# Redesigning a minibinder for a RelE/ParE family toxin

The target was a type II toxin-antitoxin system RelE/ParE family toxin from Corallococcus.

Target sequence: MPIQLHPAATSEIEEVSDWYEDQRQGAGDLLDAAVLRALTDIEEHPDRWPLWPGIRHTPPIRRFLLQDHPFAIPYLIRDESVVVLAFAHLRRRPGYWLPRAHSSR

Starting binder: MSELEAQRIVWFRDKVKKIYERNGGKLDEELLKRIEKLFEEYAKFMSEEGREKLEKAQKEVIEELKKLQ

Backbone model:
Amino acid sequence: MPIQLHPAATSEIEEVSDWYEDQRQGAGDLLDAAVLRALTDIEEHPDRWPLWPGIRHTPPIRRFLLQDHPFAIPYLIRDESVVVLAFAHLRRRPGYWLPRAHSSR
Amino acid sequence: MSELEAQRIVWFRDKVKKIYERNGGKLDEELLKRIEKLFEEYAKFMSEEGREKLEKAQKEVIEELKKLQ
């Protein structure tokens, strides 16, 4: 199923990658690899991942949790496409990305 | 080619430029090896068309950086 990234999600990925690289050379590369794998998993199996707990939305918002980094990817399925809403640090308020479900900008 | 593959190519070009800047603007052997390793990571899960376009992007960005030396 094709994936569309909200521009804000793209920016968050880039900012987090830069932050890891600032901490240690090569750490950004590890983050990037985890993101690339996560997006591939979502693209291949868009309905396999759990709903985001405590978030009521139509269409349903799902949570892909990265294994080795404290981030999650909230996404939904609309018009036969995956829409990735964010690259969200687990310490941030859940659902801060909800307005993005109604905006392509 | 898919939108995700196109985005991965954009990310690859940007990443190569960023690590070049962090390397003090030097395109040395160590950086070239790192770029090859990045290419392998970004090429994972890409279609044949996507991989060919990524290879072209790698050659183009390296050529651009060589002009800055």

All structures and binding outcomes here were computed, not measured.

## Round 1: D14->N

The binder's D14, on helix 1, sat near the target's similarly charged E14. The predicted effect of D14->N on binding was favorable, and the variant became the current lead. N14 made no lasting contact at this stage, so the gain probably came from removing repulsion.

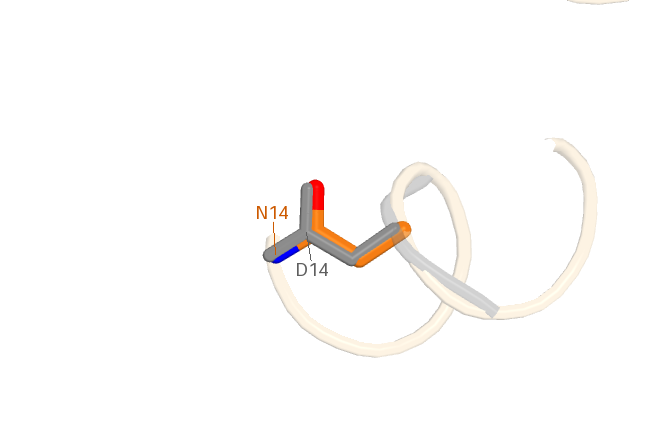
D14->N, with the old side chain gray and the new one orange; target residues, blue in close-ups, are too distant to appear. Here and below, any dashes link polar atoms that lie close in one sampled model; some don't hold up in repeat predictions, and the text doesn't count them.

## Round 2: E3->K + K15->N

On helix 1, E3 grazed the target's I3 and Q4, while K15 formed salt bridges with target D29 and D32. With both replacements in place, predicted binding fell sharply. The variant could not be reliably positioned on the target. Losing the salt bridges was a plausible cause, though neither replacement was tested alone.

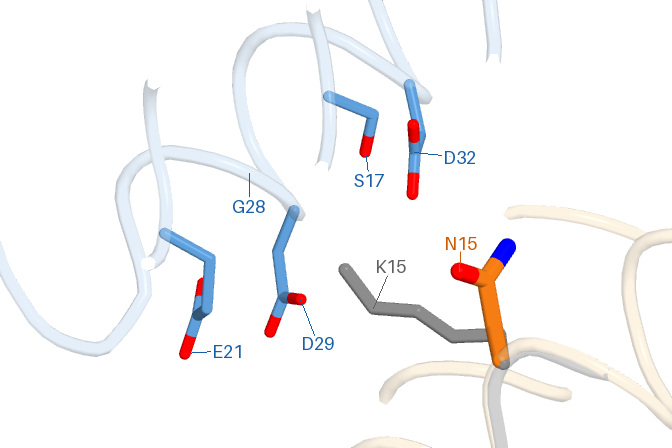
K15->N, overlaid on the earlier design's pose, with target S17, E21, D29 and D32.

## Round 3: K18->S + R34->H

The binder's K18 paired with target D18, and R34, on helix 2, with target E21 and D29. The modelled interaction suffered badly. S18 only brushed D18, and H34 made a hydrogen bond to D29. Giving up two positive charges against an acidic surface likely explained the loss.

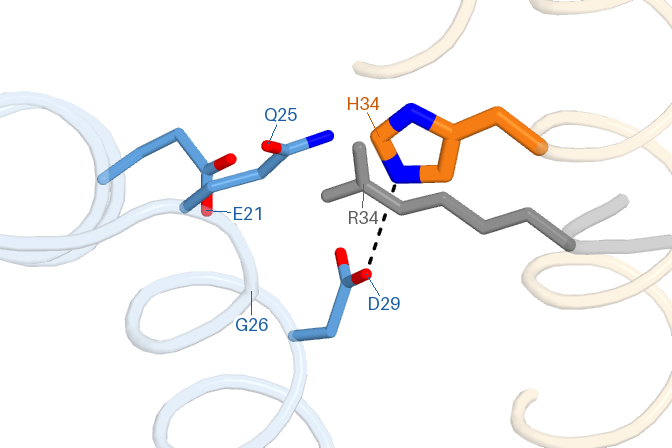
R34->H beside target E21, Q25, G26 and D29.

## Round 4: W11->L

The binder's W11 nestled among target L5, T10, I13, E14, L36 and L39, and hydrogen-bonded to E14. The predicted verdict on W11->L was a severely impaired binder. Leucine touched only E14, and binder F45 lost target T40. The smaller side chain apparently could not cover the largely hydrophobic patch that the indole had spanned.

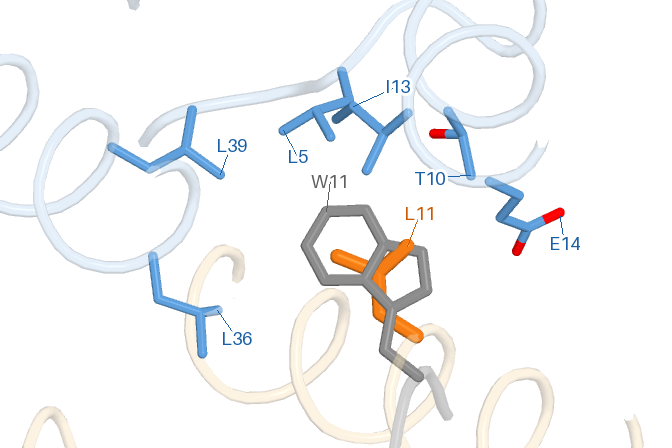
W11->L with target L5, T10, I13, E14, L36 and L39.

## Round 5: L4->I

Near the start of helix 1, L4 rested against target L39 and E43. The L4->I variant was expected to bind far more weakly than the current lead. I4 met target I3 instead, while binder Q7 lost target L5 and W11 lost target E14. Isoleucine branches closer to the backbone, which may have shifted how the helix sat.

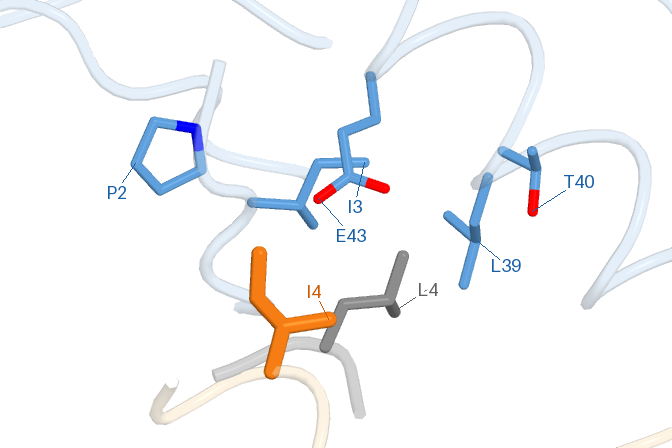
L4->I near target I3, L39, T40 and E43.

## Round 6: Q7->R + K18->F

The binder's Q7 lay against target L5, and K18 formed its salt bridge with target D18. Adding Q7->R + K18->F was predicted to make binding much weaker. No dependable bound arrangement emerged, so contacts could not explain the loss or assign it to either replacement.

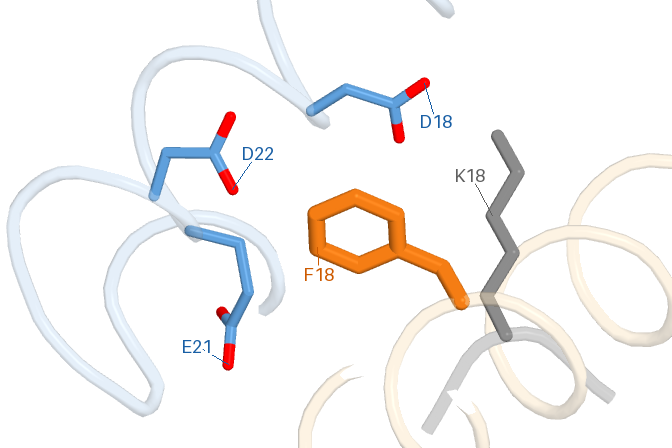
K18->F with target D18, E21 and D22.

## Round 7: L38->F

On helix 2, L38 leaned on target D29. The computed call on L38->F was unfavorable. F38 still touched D29, but binder Y42 lost its hydrogen bond to target D32, and W11 and E41 lost target L36 and A33, respectively. The bulkier ring may have pushed neighboring contacts apart.

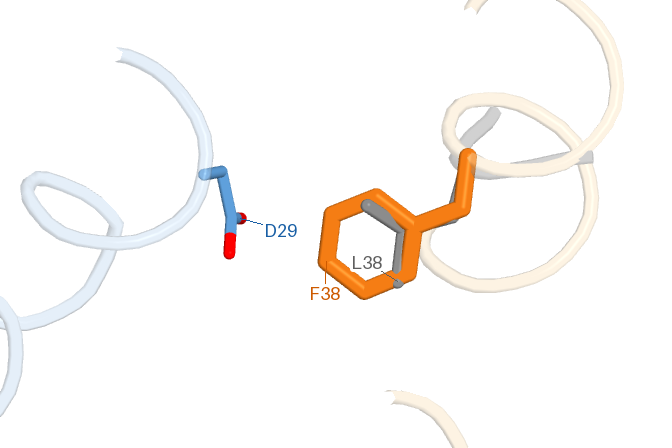
L38->F beside target D29.

## Round 8: E3->F

The binder's E3 had only glancing contact with the target strand carrying I3 and Q4. With E3->F in place, predicted binding dropped steeply. F3 settled against both residues, but binder Q7 lost target L5, and W11 lost target T10 and its hydrogen bond to E14. Extra packing at the edge seemed to come at the center's expense.

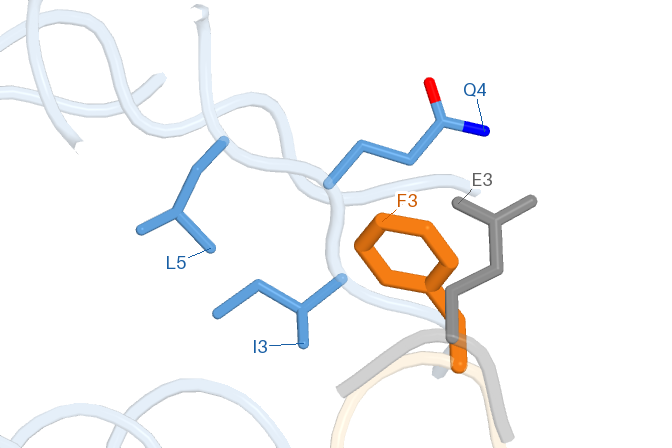
E3->F alongside target I3, Q4 and L5.

## Round 9: R34->Y + F45->W

On helix 2, R34 bridged target E21 and D29, while F45 covered target L36, R37 and T40. The predicted interaction suffered heavily. Y34 offered a hydrogen bond to D29 in place of the salt bridges, and W45 found no stable partner. Either loss could have been responsible.

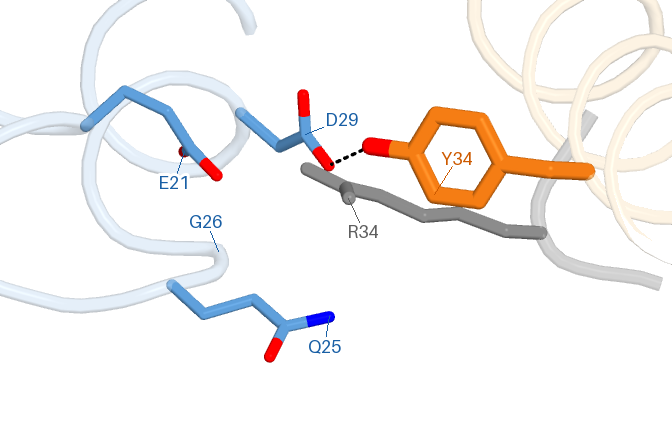
R34->Y with target E21, Q25, G26 and D29.

## Round 10: E41->I

E41, also on helix 2, touched target A33. The computed verdict on E41->I was an improved binder, and it joined D14->N in the current lead. I41 contacted both A33 and D29 on the target. Binder K15 gained a hydrogen bond to target S17 and Y42 settled against target D32, although Q7 lost target L5. A nonpolar side chain probably suited alanine better, while removing a negative charge near the target's aspartates.

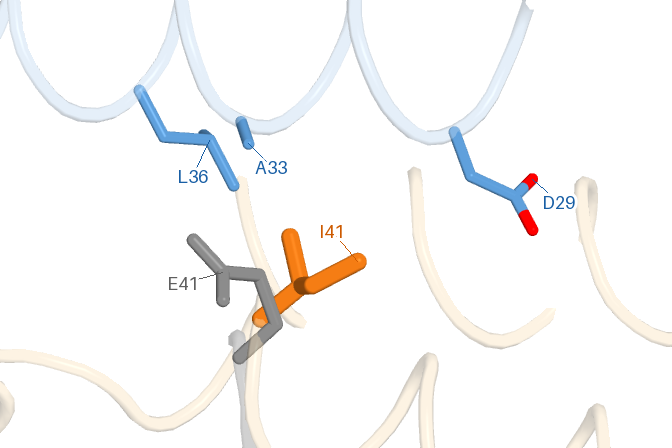
E41->I with target D29, A33 and L36.

## Round 11: E3->I

The binder's E3 still skimmed target I3 and Q4. The E3->I variant was expected to bind about as tightly as the current lead, and was not kept. Isoleucine made the same faint contacts, apparently avoiding the disruption seen with phenylalanine.

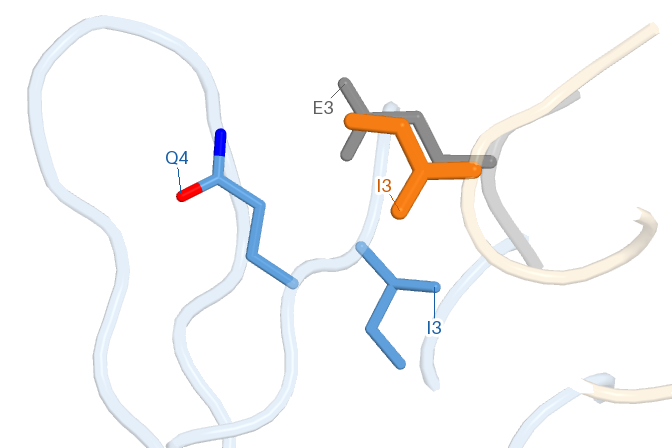
E3->I near target I3 and Q4.

## Round 12: R8->M + R22->M

On helix 1, R8 lay against target L36, while R22 touched target E21 and formed a salt bridge with D22. Adding both replacements was predicted to tighten binding, and the pair entered the current lead.

The methionines kept the contacts with L36 and E21. Binder Q7 now reached target L5 and T10, and W11 hydrogen-bonded to the T10 backbone. The salt bridges from binder R22 to target D22 and from K18 to target D18 disappeared, as did the contacts of binder L38 and F45 with target D29 and T40. Methionine may have preserved arginine's nonpolar packing while letting the helix settle better, but neither replacement could be credited alone.

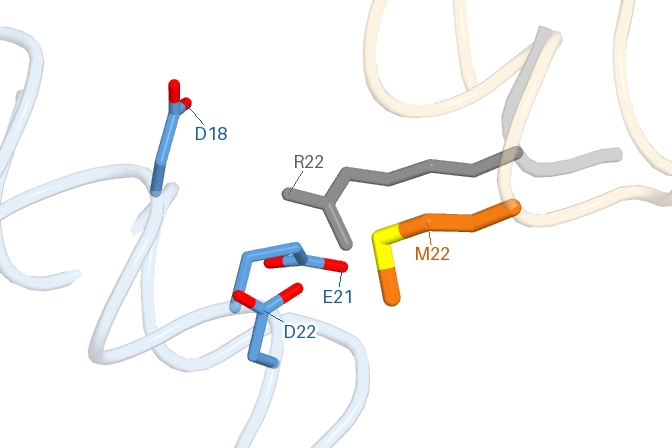
R22->M beside target D18, E21 and D22.

## Round 13: K44->L

On helix 2, K44 sat near another positive residue, the target's R37. The predicted effect of K44->L was neutral, so the current lead stayed. L44 made no persistent contact. The repulsion it removed may have been minor, since both charged side chains were long and flexible.

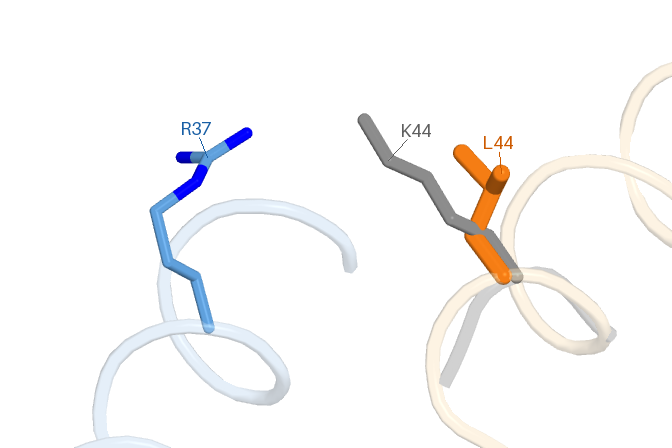
K44->L near target R37.

## Round 14: K15->Q + R34->E

The binder's K15 hydrogen-bonded to target S17 and paired with D32, while R34 bridged target E21 and D29. With both replacements in place, modelled binding fell sharply. Q15 hydrogen-bonded to target S17, E21 and D29, and E34 to target Q25. These bonds apparently could not offset the lost salt bridges and a new negative charge facing acidic residues.

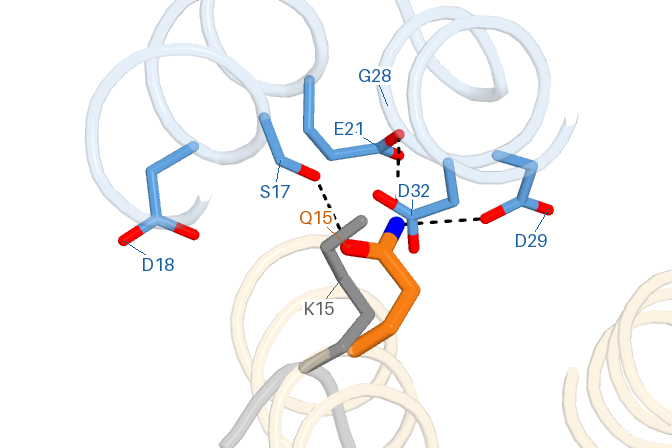
K15->Q with target S17, D18, E21, D29 and D32.

## Round 15: R51->Q

R51, on the binder's helix 3, had no regular partner on the target. The predicted interaction was essentially unaffected by R51->Q, which was set aside. Q51 was equally uninvolved, consistent with a position outside the interface.

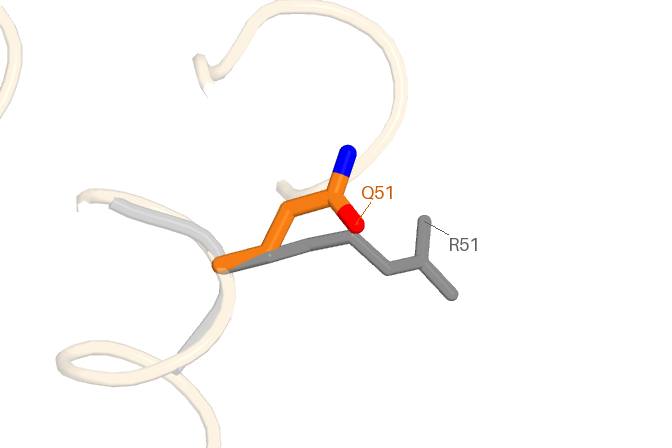
R51->Q, with no target residue close enough to draw.

## Round 16: R34->T

This replacement changed only the binder's R34, the salt-bridge partner of target E21 and D29. The predicted verdict was an impaired binder. T34 merely grazed target Q25, suggesting that arginine's reach and charge mattered in their own right.

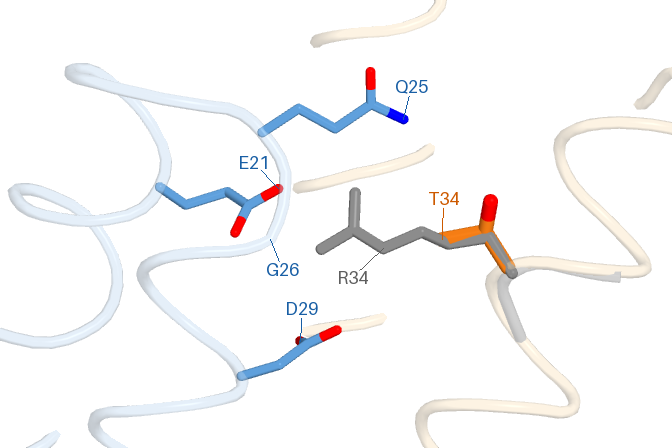
R34->T with target E21, Q25, G26 and D29.

## Round 17: K18->T

By now, the binder's K18 rested on target D18 and paired with D22. The K18->T variant was expected to bind about as tightly as the current lead, which was retained. T18 scarcely reached D18, but binder M22 gained contact with target D22, perhaps compensating for the lost salt bridge.

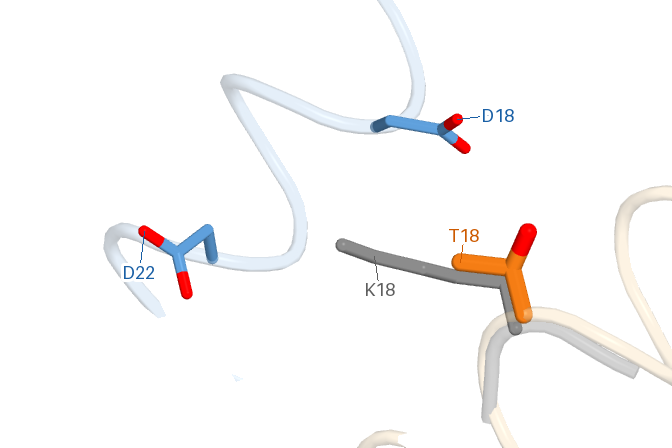
K18->T near target D18 and D22.

## Round 18: E3->I + I19->L

On helix 1, E3 brushed target I3 and Q4, and I19 lay against target E21. Adding both replacements was predicted to leave binding about the same, and neither was adopted. Both new side chains reproduced the old contacts, which likely explained the tie.

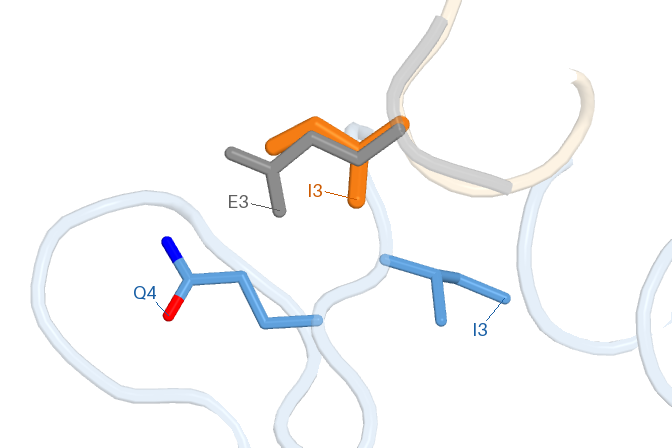
E3->I beside target I3 and Q4.

## Round 19: I19->L

Here the binder's I19, resting on target E21, was replaced alone. The computed call was neutral, and the current lead stood. L19 touched E21 too, suggesting that this position, unlike position 4, accepted either branching pattern.

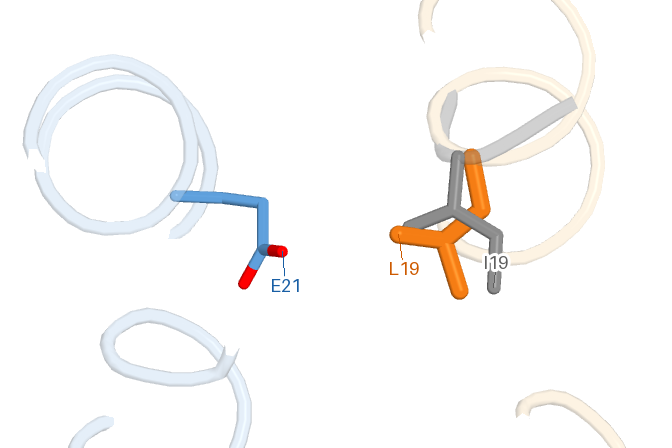
I19->L next to target E21.

## The final design

The best design came from round 12 and carried R8->M + D14->N + R22->M + E41->I. It was predicted to bind far better than the starting binder, with a confidently modelled interface.

Final sequence: MSELEAQMIVWFRNKVKKIYEMNGGKLDEELLKRIEKLFEIYAKFMSEEGREKLEKAQKEVIEELKKLQ

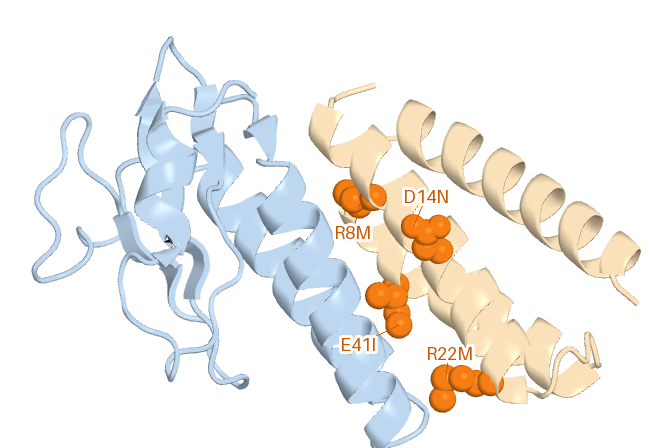
The final complex, with the target pale blue, the binder pale orange and the changed side chains as orange spheres.

## What this target wants from a binder

The predictions favored a hydrophobic center built around binder W11, covering target L5, T10, I13, L36 and L39. Binder L4, Q7, M8, Y42 and F45 surrounded it. Leucine was preferred to isoleucine at position 4, and isoleucine to glutamate at 41. Methionines at 8 and 22 were favored as a pair.

Against the target's acidic E21, D29 and D32, the predictions favored long, positive side chains at binder positions 15 and 34, though only R34 was tested alone. Position 14 did better with neutral asparagine, which hydrogen-bonded to target E14 in the final model.

The predictions argued against shrinking W11, removing those positive charges, or placing phenylalanine at binder positions 3 or 38. New contacts at the edge were a poor trade when they disturbed the tryptophan's fit.